Client: How does an antibody grip a helical surface where greasy tryptophans and leucines lie among charged side chains? My target is a phage tail protein from Enterobacterales.

Target sequence: MAKKDLRSLAIAPRAGFRHKTVVVPEWDGATVILREASSGAWLRWREVAVKGEANPDETVKASIEDQITNNILADVTLFVDVLLDESGLQAFSNEDIPLVAESYGPVHARLLKEALDLSKQDIETAEKK

Starting antibody Fv: VH: QVQLKESGPDLVQPSQTLSLTCTVSGFSLTSYDVHWVRQPPGKGLEWVGTLEYDGSTYYNSALKSRLSISRDTSKNQVFLKLSSLETEDTAMYYCTRSAQFQFTGIQFVYWGQGTSVTVSS VL: DIQMTQTTSSLSASLGDRVTFSCRASQDVGRHLNWYQQKPDGTVKLLIFYTFFLWSGVPSRFSGSGSGTDYSLTIANLEQEDFATYFCQQSKDYPFTFGSGTKLEIK

The predicted pose of the binder on its target:
Amino acid sequence: MAKKDLRSLAIAPRAGFRHKTVVVPEWDGATVILREASSGAWLRWREVAVKGEANPDETVKASIEDQITNNILADVTLFVDVLLDESGLQAFSNEDIPLVAESYGPVHARLLKEALDLSKQDIETAEKK
Amino acid sequence: QVQLKESGPDLVQPSQTLSLTCTVSGFSLTSYDVHWVRQPPGKGLEWVGTLEYDGSTYYNSALKSRLSISRDTSKNQVFLKLSSLETEDTAMYYCTRSAQFQFTGIQFVYWGQGTSVTVSS
Amino acid sequence: DIQMTQTTSSLSASLGDRVTFSCRASQDVGRHLNWYQQKPDGTVKLLIFYTFFLWSGVPSRFSGSGSGTDYSLTIANLEQEDFATYFCQQSKDYPFTFGSGTKLEIK
Repeated sequence: MAKKDLRSLAIAPRAGFRHKTVVVPEWDGATVILREASSGAWLRWREVAVKGEANPDETVKASIEDQITNNILADVTLFVDVLLDESGLQAFSNEDIPLVAESYGPVHARLLKEALDLSKQDIETAEKK
Repeated sequence: QVQLKESGPDLVQPSQTLSLTCTVSGFSLTSYDVHWVRQPPGKGLEWVGTLEYDGSTYYNSALKSRLSISRDTSKNQVFLKLSSLETEDTAMYYCTRSAQFQFTGIQFVYWGQGTSVTVSS
Repeated sequence: DIQMTQTTSSLSASLGDRVTFSCRASQDVGRHLNWYQQKPDGTVKLLIFYTFFLWSGVPSRFSGSGSGTDYSLTIANLEQEDFATYFCQQSKDYPFTFGSGTKLEIK
């Protein structure tokens, strides 16, 4: 069996991230893997969220204004980062953000919250050490 | 442009009711939460209460028995009423708007200039 | 209620210095921790939200860190405009609460 190279291990979607497997009843019982958000995803989230509140993108807003807000677009940048298929690969890329935002709803928000909560549990564990 | 401006009396007497108005522009009151924050002279900031976009209110427990926050969405106005005034209610009063971020909590993004209120006999 | 403690009421520093402000919560606030700047004229501005993120237009010499109950604001390379009072504020739970503030004064 060939050894996995260090480069592939270090950049795999789950490499060094907390994760858990979740069954999504609303998606016909699909199995997904949630991971904690990467630092890159949080930087993209901040860029979209802050820009939308301070200097709204009038062009983007005009095309999708009836269905989503800049806050939804920002949260979707985190969502596409944390959602892995059952094989451990990202189900969506950053290029999919506008498409996902059009259908973003309570199930997506629940899954994102579960992914973000993965980081909170380690803060308590680390403090006890 | 998002703007908030506080208005109301600058001098009131103990036991009276303070009535303040926050006039907003650049956003809808049915889409964003508006908050009241005050600062007594020489002291820190104190959250007074929140009017959420859906009309729900949350009050600082220290003030809850004397506090009422309401709105008129058609006039873009949020109101603060604080009854049974005491000299300790002397403060600069600010209204603020938070962003609608779902997972990072509430932050007071846009602030009015503040209105100074003195409670004195 | 979650109490926010800023034990230092004032700091003195010179232009170009690096300063760090400390803020402690009475319980874990889960990084729901914001920093505000208040100028002497009473103007208040959001600097940092969610412990780390700079608001729009805030210079990169400002940074935030922390987790759990212990949080910090750092200003590198102090400029004239940075001499103000700095407040931390938690938004984990109602009532939202502020620290008492730390005034940064010119030395």

Consultant: It has to cover the nonpolar patches without stranding the charges. The structures and effects I describe come from a predictive model, and real binding may differ. Numbering runs sequentially along each chain.

Client: Should light-chain Phe49 to Leu be avoided?

Consultant: Yes, predicted binding drops sharply. This framework phenylalanine rests against the target's Trp45 and Val50, and with leucine the model finds no reliable pose. A smaller side chain probably cannot replace the flat ring.

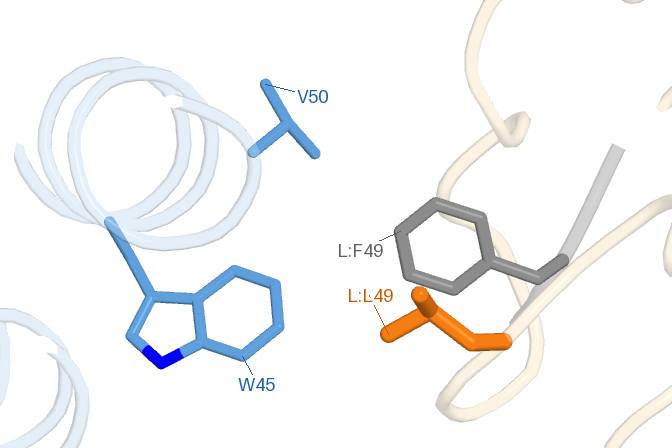
Light-chain Phe49 to Leu beside target Trp45 and Val50, with the old side chain gray, the new orange and target residues blue. Each close-up shows one of several predicted models, with close polar atoms joined by dashes; some don't hold up in repeat predictions, and the text doesn't count them.

Client: Does heavy-chain Gln102 to Arg, with light-chain Arg31 to Phe, improve binding?

Consultant: No, predicted binding stays about the same. Arg102 turns a glancing contact with target Asp75 into a salt bridge, Phe31 gives up a faint touch on target Ile123, and the pose shifts. The new charge pair brings no net gain, so the starting antibody remains our working design.

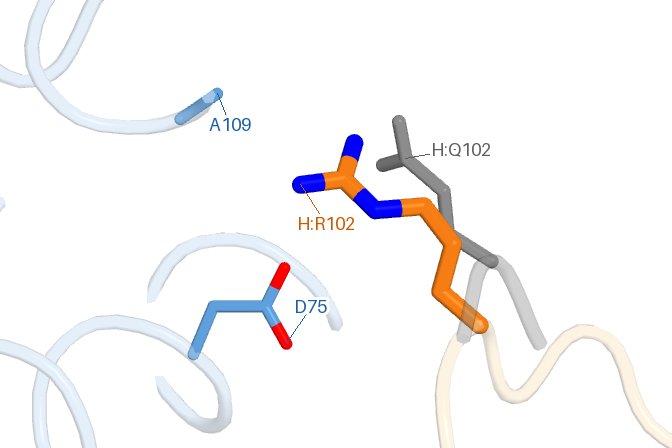
Heavy-chain Gln102 to Arg near target Asp75 and Ala109.

Client: If we swap in light-chain Asp28 to Lys and Phe49 to Tyr, does the hold change?

Consultant: Yes, it is predicted to be far weaker, with no dependable pose. Lysine should relieve the repulsion between Asp28 and target Glu124, but tyrosine's hydroxyl may suit the greasy Trp45 and Val50 patch poorly. Either replacement could be responsible.

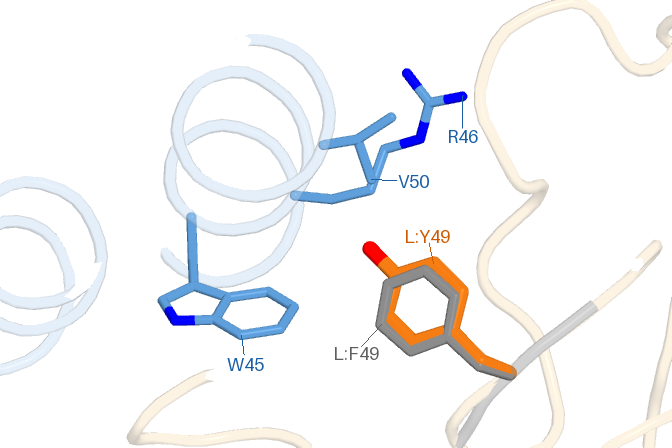
Light-chain Phe49 to Tyr, overlaid on the earlier pose, near target Trp45, Arg46 and Val50.

Client: Do light-chain Arg31 to Phe and His32 to Tyr leave binding intact?

Consultant: Yes, and they are predicted to improve it, so both enter the working design. In CDR-L1, His32 only brushes target Lys120, whereas the longer tyrosine hydrogen-bonds to it. Phe31 finds no stable partner here, and heavy-chain Tyr110 gains a hydrogen bond to the target's Ala54 backbone. Tyr32 is a plausible contributor, but it is not tested alone.

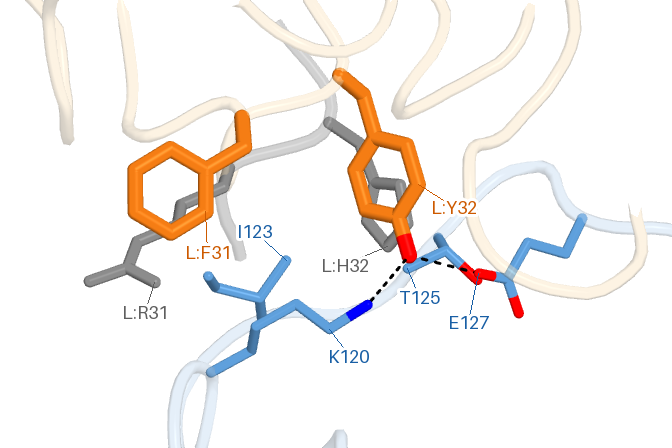
Light-chain Arg31 to Phe and His32 to Tyr near target Lys120 and Ile123.

Client: Does heavy-chain Gly26 to Ser retain, exceed or fall short of the working design's binding?

Consultant: It retains it, in the prediction. This CDR-H1 glycine merely grazes target Lys61 and serine makes no lasting contact, so little is at stake. We keep glycine.

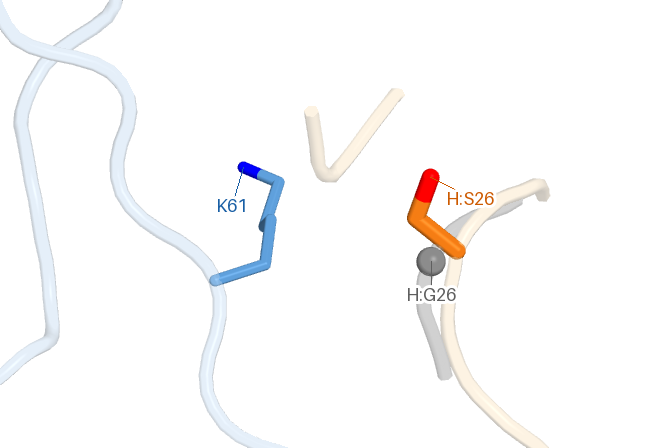
Heavy-chain Gly26 to Ser near target Lys61.

Client: Which binds more tightly, the heavy-chain Asp33 to Ser mutant or the working design?

Consultant: Neither; they look equivalent in the model, so Asp33 stays. Neither side chain engages the target consistently, and a new contact between light-chain Tyr94 and target Lys129 makes no evident difference.

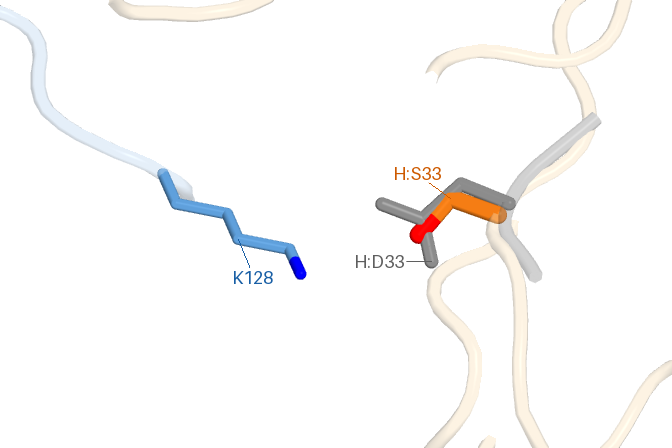
Heavy-chain Asp33 to Ser near target Lys128.

Client: Should I avoid heavy-chain Ala99 to Ile with light-chain Ser56 to Asn?

Consultant: Not necessarily; the pair is predicted to be neutral, and we leave it out. Isoleucine lies against target Glu53 just as alanine does, while Asn56 firms up a slight contact with target Val50. The pose moves, giving heavy-chain Tyr110 a hydrogen bond to Glu53 but placing light-chain Asp28 near the like-charged target Glu127. These effects may cancel.

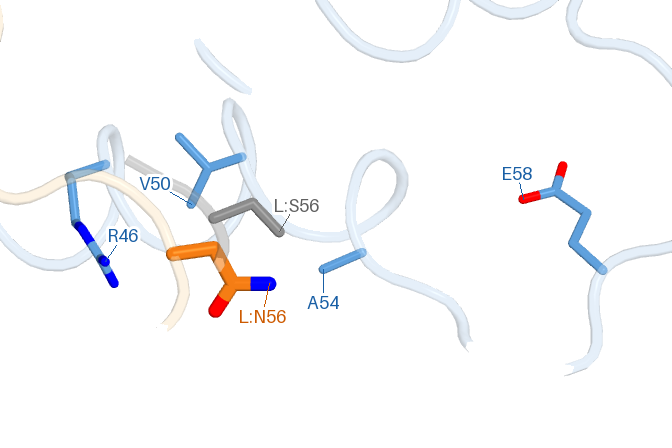
Light-chain Ser56 to Asn near target Arg46, Val50 and Ala54.

Client: Does heavy-chain Phe101 to Leu make it bind better?

Consultant: No, it is predicted to bind far worse. This CDR-H3 ring spans target Trp45, Ala49 and Glu53, while leucine reaches only Trp45. Heavy-chain Thr104 also loses target Trp42, suggesting that the ring helps seat the loop.

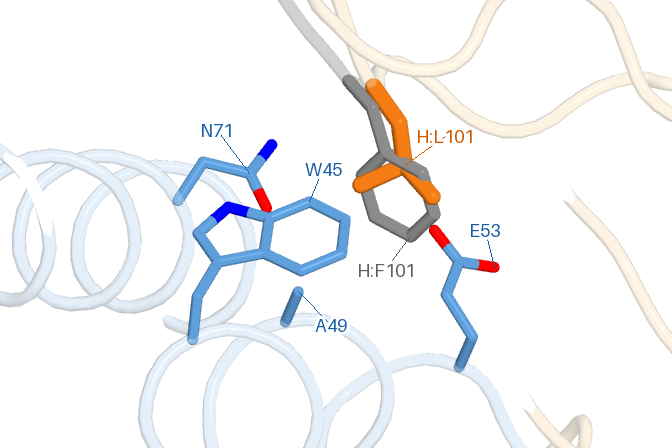
Heavy-chain Phe101 to Leu among target Trp45, Ala49, Glu53 and Asn71.

Client: With heavy-chain Gln100 to Leu and Thr104 to Val, does it hold on differently?

Consultant: Yes, it holds on better in the model, and we carry both forward. Valine keeps threonine's shape and its contacts with target Trp42 and Trp45, but trades a hydroxyl for a methyl, which should suit those rings. Leu100 preserves a backbone hydrogen bond to target Asn71 and adds one to Glu53. Heavy-chain Ser31 and light-chain Trp55 gain packing, while heavy-chain Tyr110 loses its bond to target Ala54. The two replacements' contributions cannot be separated.

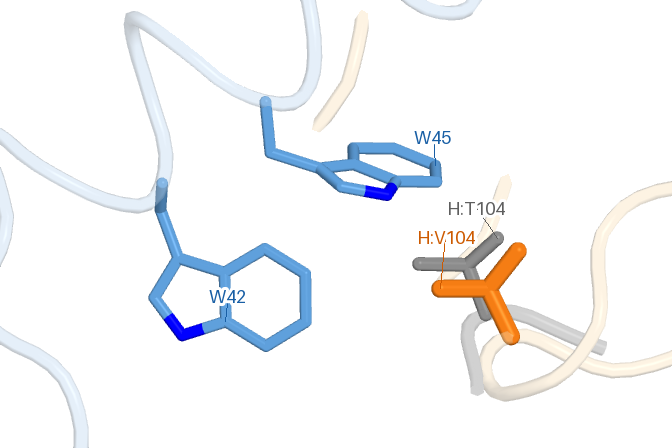
Heavy-chain Thr104 to Val beside target Trp42 and Trp45.

Client: Does binding survive light-chain Trp55 to Leu with Ser56 to Met?

Consultant: No, it is predicted to be badly impaired, and no convincing pose emerges. In CDR-L2, Trp55 covers target Val50, Glu53 and Ala54, whereas Ser56 only skims the surface. I suspect the loss of the broad ring, though methionine may contribute.

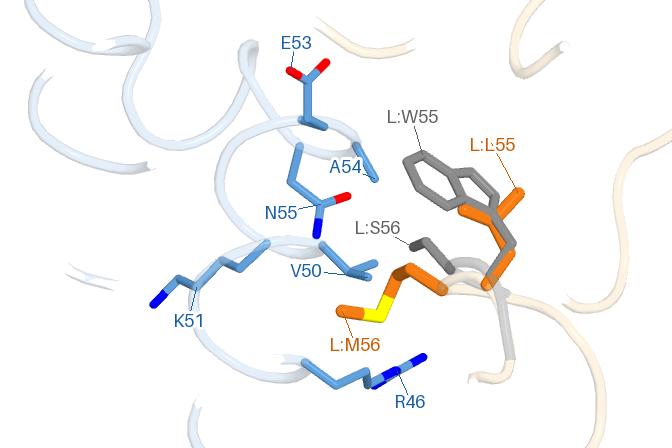
Light-chain Trp55 to Leu and Ser56 to Met, overlaid on the earlier pose, near target Val50, Glu53 and Ala54.

Client: Does light-chain Phe53 to Leu match, exceed or fall short of the working design?

Consultant: It exceeds it in predicted binding and becomes the working design. Leucine keeps the contacts with target Trp42 and Trp45 but lets go of Arg46. Light-chain Phe52 now reaches Trp42, heavy-chain Phe101 meets target Asn71, and heavy-chain Tyr110 hydrogen-bonds to target Glu53, although heavy-chain Leu100 loses its bond there. The smaller side chain may let its neighbours settle closer.

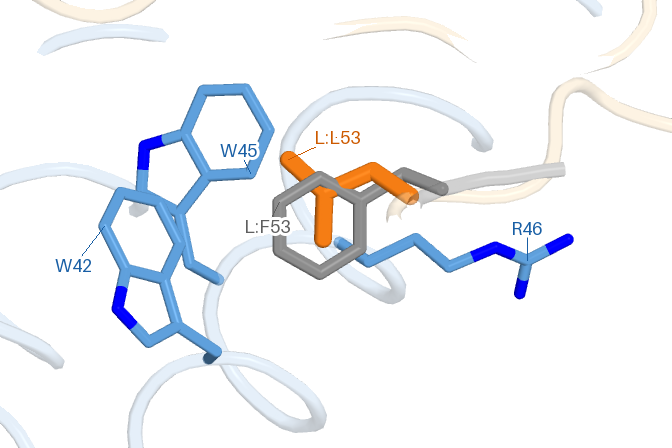
Light-chain Phe53 to Leu beside target Trp42, Trp45 and Arg46.

Client: Which binds more tightly, the working design or a mutant with heavy-chain Phe101 to Ser and light-chain Leu54 to Val?

Consultant: The working design, by a wide predicted margin; the mutant has no credible pose. Serine is too small and polar to replace a ring lying across target Trp45, Ala49 and Asn71. Leu54 bonds to target Arg46 through the backbone, which valine could in principle do too, so I suspect serine more.

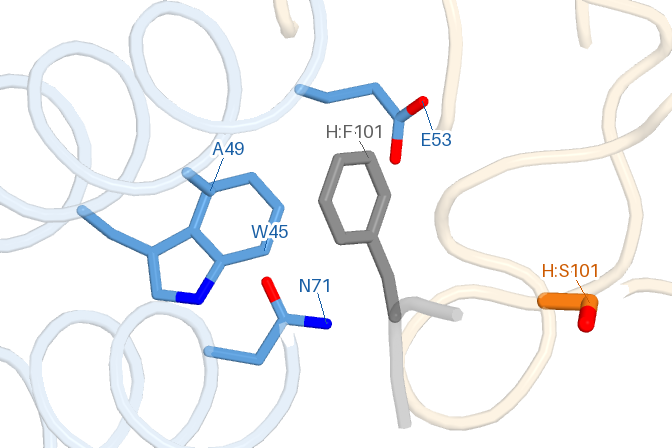
Heavy-chain Phe101 to Ser, overlaid on the earlier pose, among target Trp45, Ala49 and Asn71.

Client: Should heavy-chain Phe101 to Leu with light-chain Leu54 to Trp be avoided?

Consultant: Yes, expected binding falls steeply. Trp54 keeps the backbone bond and adds packing against target Leu43 and Arg46, but Leu101 misses target Asn71. Contacts also vanish from heavy-chain Tyr32 and Phe103 and light-chain Trp55. This fits the predicted cost of Leu101 alone, without clearing Trp54.

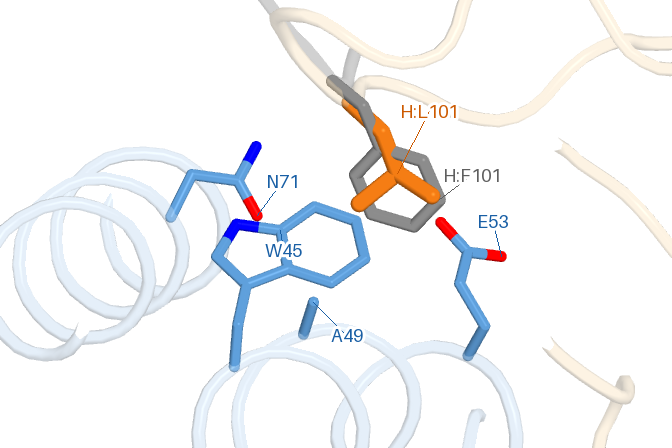
Heavy-chain Phe101 to Leu near target Trp45, Ala49 and Asn71.

Client: Do light-chain Gly30 to Tyr and Ser56 to Tyr strengthen binding?

Consultant: No, computed binding hardly moves, so neither is kept. Both positions start with only faint contacts. Tyr30 lies against target Lys120 and Asp122 and hydrogen-bonds to the latter's backbone, while Tyr56 covers target Val50, Ala54 and Pro56. The added contacts do not explain the flat result.

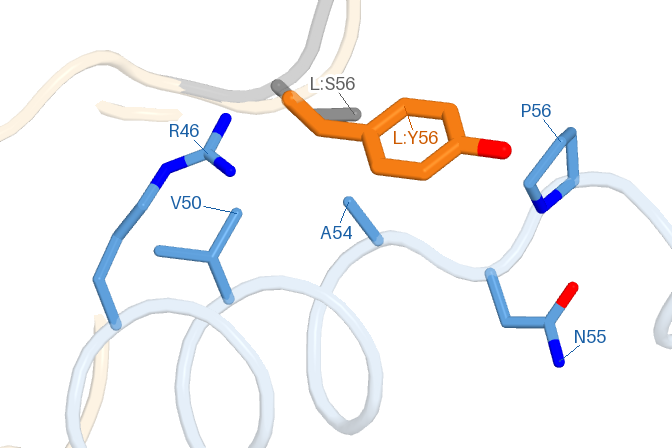
Light-chain Ser56 to Tyr near target Val50, Ala54 and Pro56.

Client: If we swap in heavy-chain Val104 to Tyr, is the hold any different?

Consultant: Yes, the predicted hold is far poorer, with no trustworthy pose. Valine nestles against target Trp42 and Trp45, where a long aromatic side chain probably lacks room.

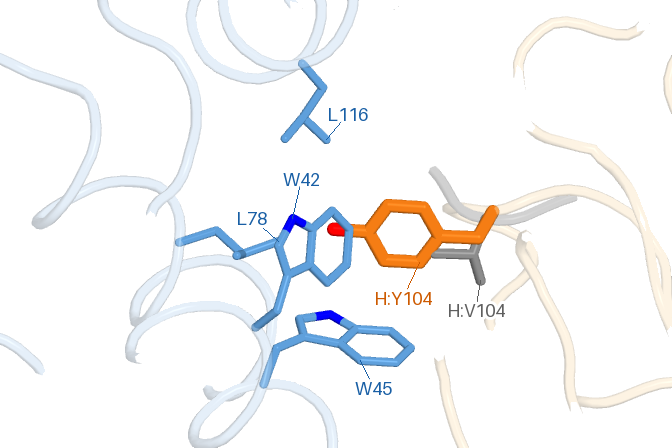
Heavy-chain Val104 to Tyr, overlaid on the earlier pose, among target Trp42, Trp45, Leu78 and Leu116.

Client: Do heavy-chain Val104 to Ile and light-chain Asp28 to Ser leave binding intact?

Consultant: No, the model has it greatly weakened. Isoleucine still meets both target tryptophans, while Ser28 loses the contact that Asp28 now makes with target Ile123. That loss or crowding from isoleucine's extra carbon could matter, but the contacts do not settle it.

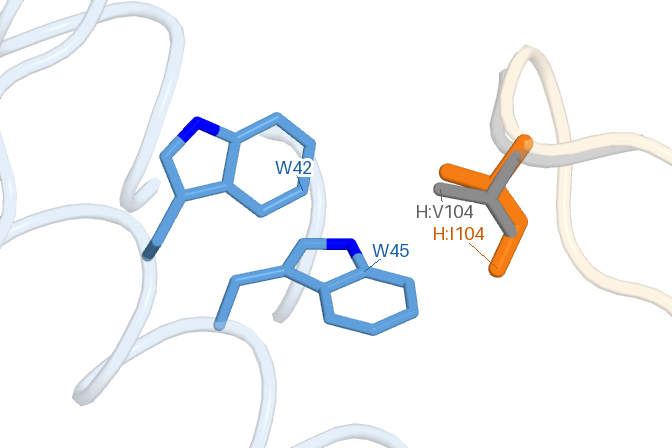
Heavy-chain Val104 to Ile beside target Trp42 and Trp45.

Client: Does heavy-chain Phe101 to Leu with light-chain Gly30 to Val retain, exceed or fall short of the working design's binding?

Consultant: It falls far short in the prediction. Val30 gains packing on target Lys120, but Leu101 again misses target Asn71. The pose shifts, pulling heavy-chain Phe103 off target Ala109 and light-chain Phe31 off Lys120. The missing ring is again the likely cause.

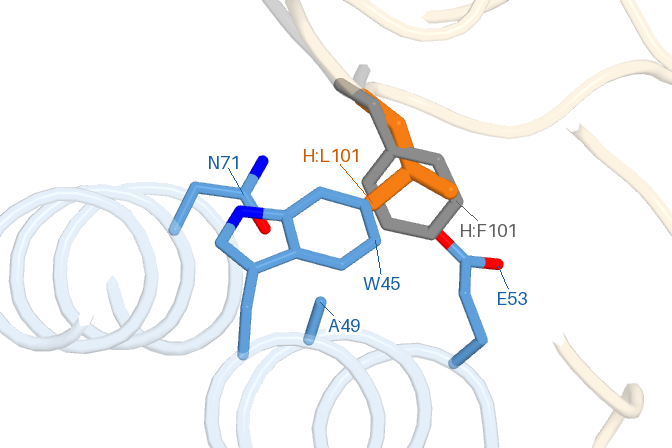
Heavy-chain Phe101 to Leu with target Trp45, Ala49, Glu53 and Asn71.

Client: Which design comes out best overall?

Consultant: The one combining heavy-chain Gln100 to Leu and Thr104 to Val with light-chain Arg31 to Phe, His32 to Tyr and Phe53 to Leu. It is predicted to bind far better than the start, with a confidently modelled interface.

Final sequence: VH: QVQLKESGPDLVQPSQTLSLTCTVSGFSLTSYDVHWVRQPPGKGLEWVGTLEYDGSTYYNSALKSRLSISRDTSKNQVFLKLSSLETEDTAMYYCTRSALFQFVGIQFVYWGQGTSVTVSS VL: DIQMTQTTSSLSASLGDRVTFSCRASQDVGFYLNWYQQKPDGTVKLLIFYTFLLWSGVPSRFSGSGSGTDYSLTIANLEQEDFATYFCQQSKDYPFTFGSGTKLEIK

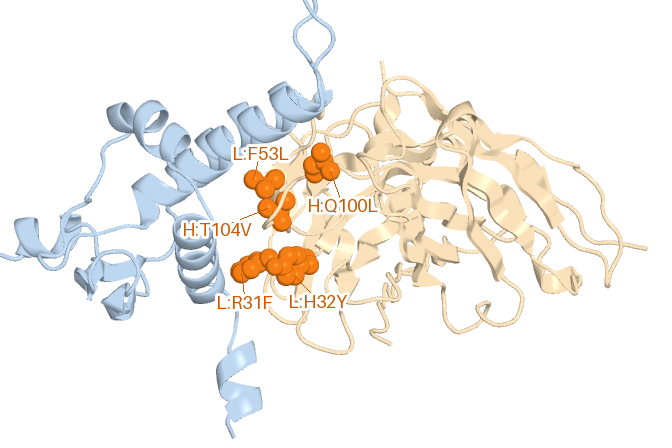
The whole final complex, with the target pale blue, the antibody pale orange and side chains that differ from the start as orange spheres.

Client: So what does this target want from a binder?

Consultant: The predictions favor close nonpolar packing around its Trp42, Trp45 and Val50. That means phenylalanine at heavy-chain 101 and light-chain 49, probably tryptophan at light-chain 55, and more compact side chains against the two target tryptophans: valine at heavy-chain 104 and leucine at light-chain 53. Heavy-chain Phe103 covers a second patch at target Leu112 and Leu116, though it is never varied.

Around that core, the favored design pairs heavy-chain Arg97 and Tyr110 with target Glu53, and light-chain Tyr32 with target Lys120. The predictions argue against shrinking the rings at heavy-chain 101 and light-chain 49, enlarging heavy-chain 104, or assuming that an extra salt bridge or more contact at the rim will tighten binding.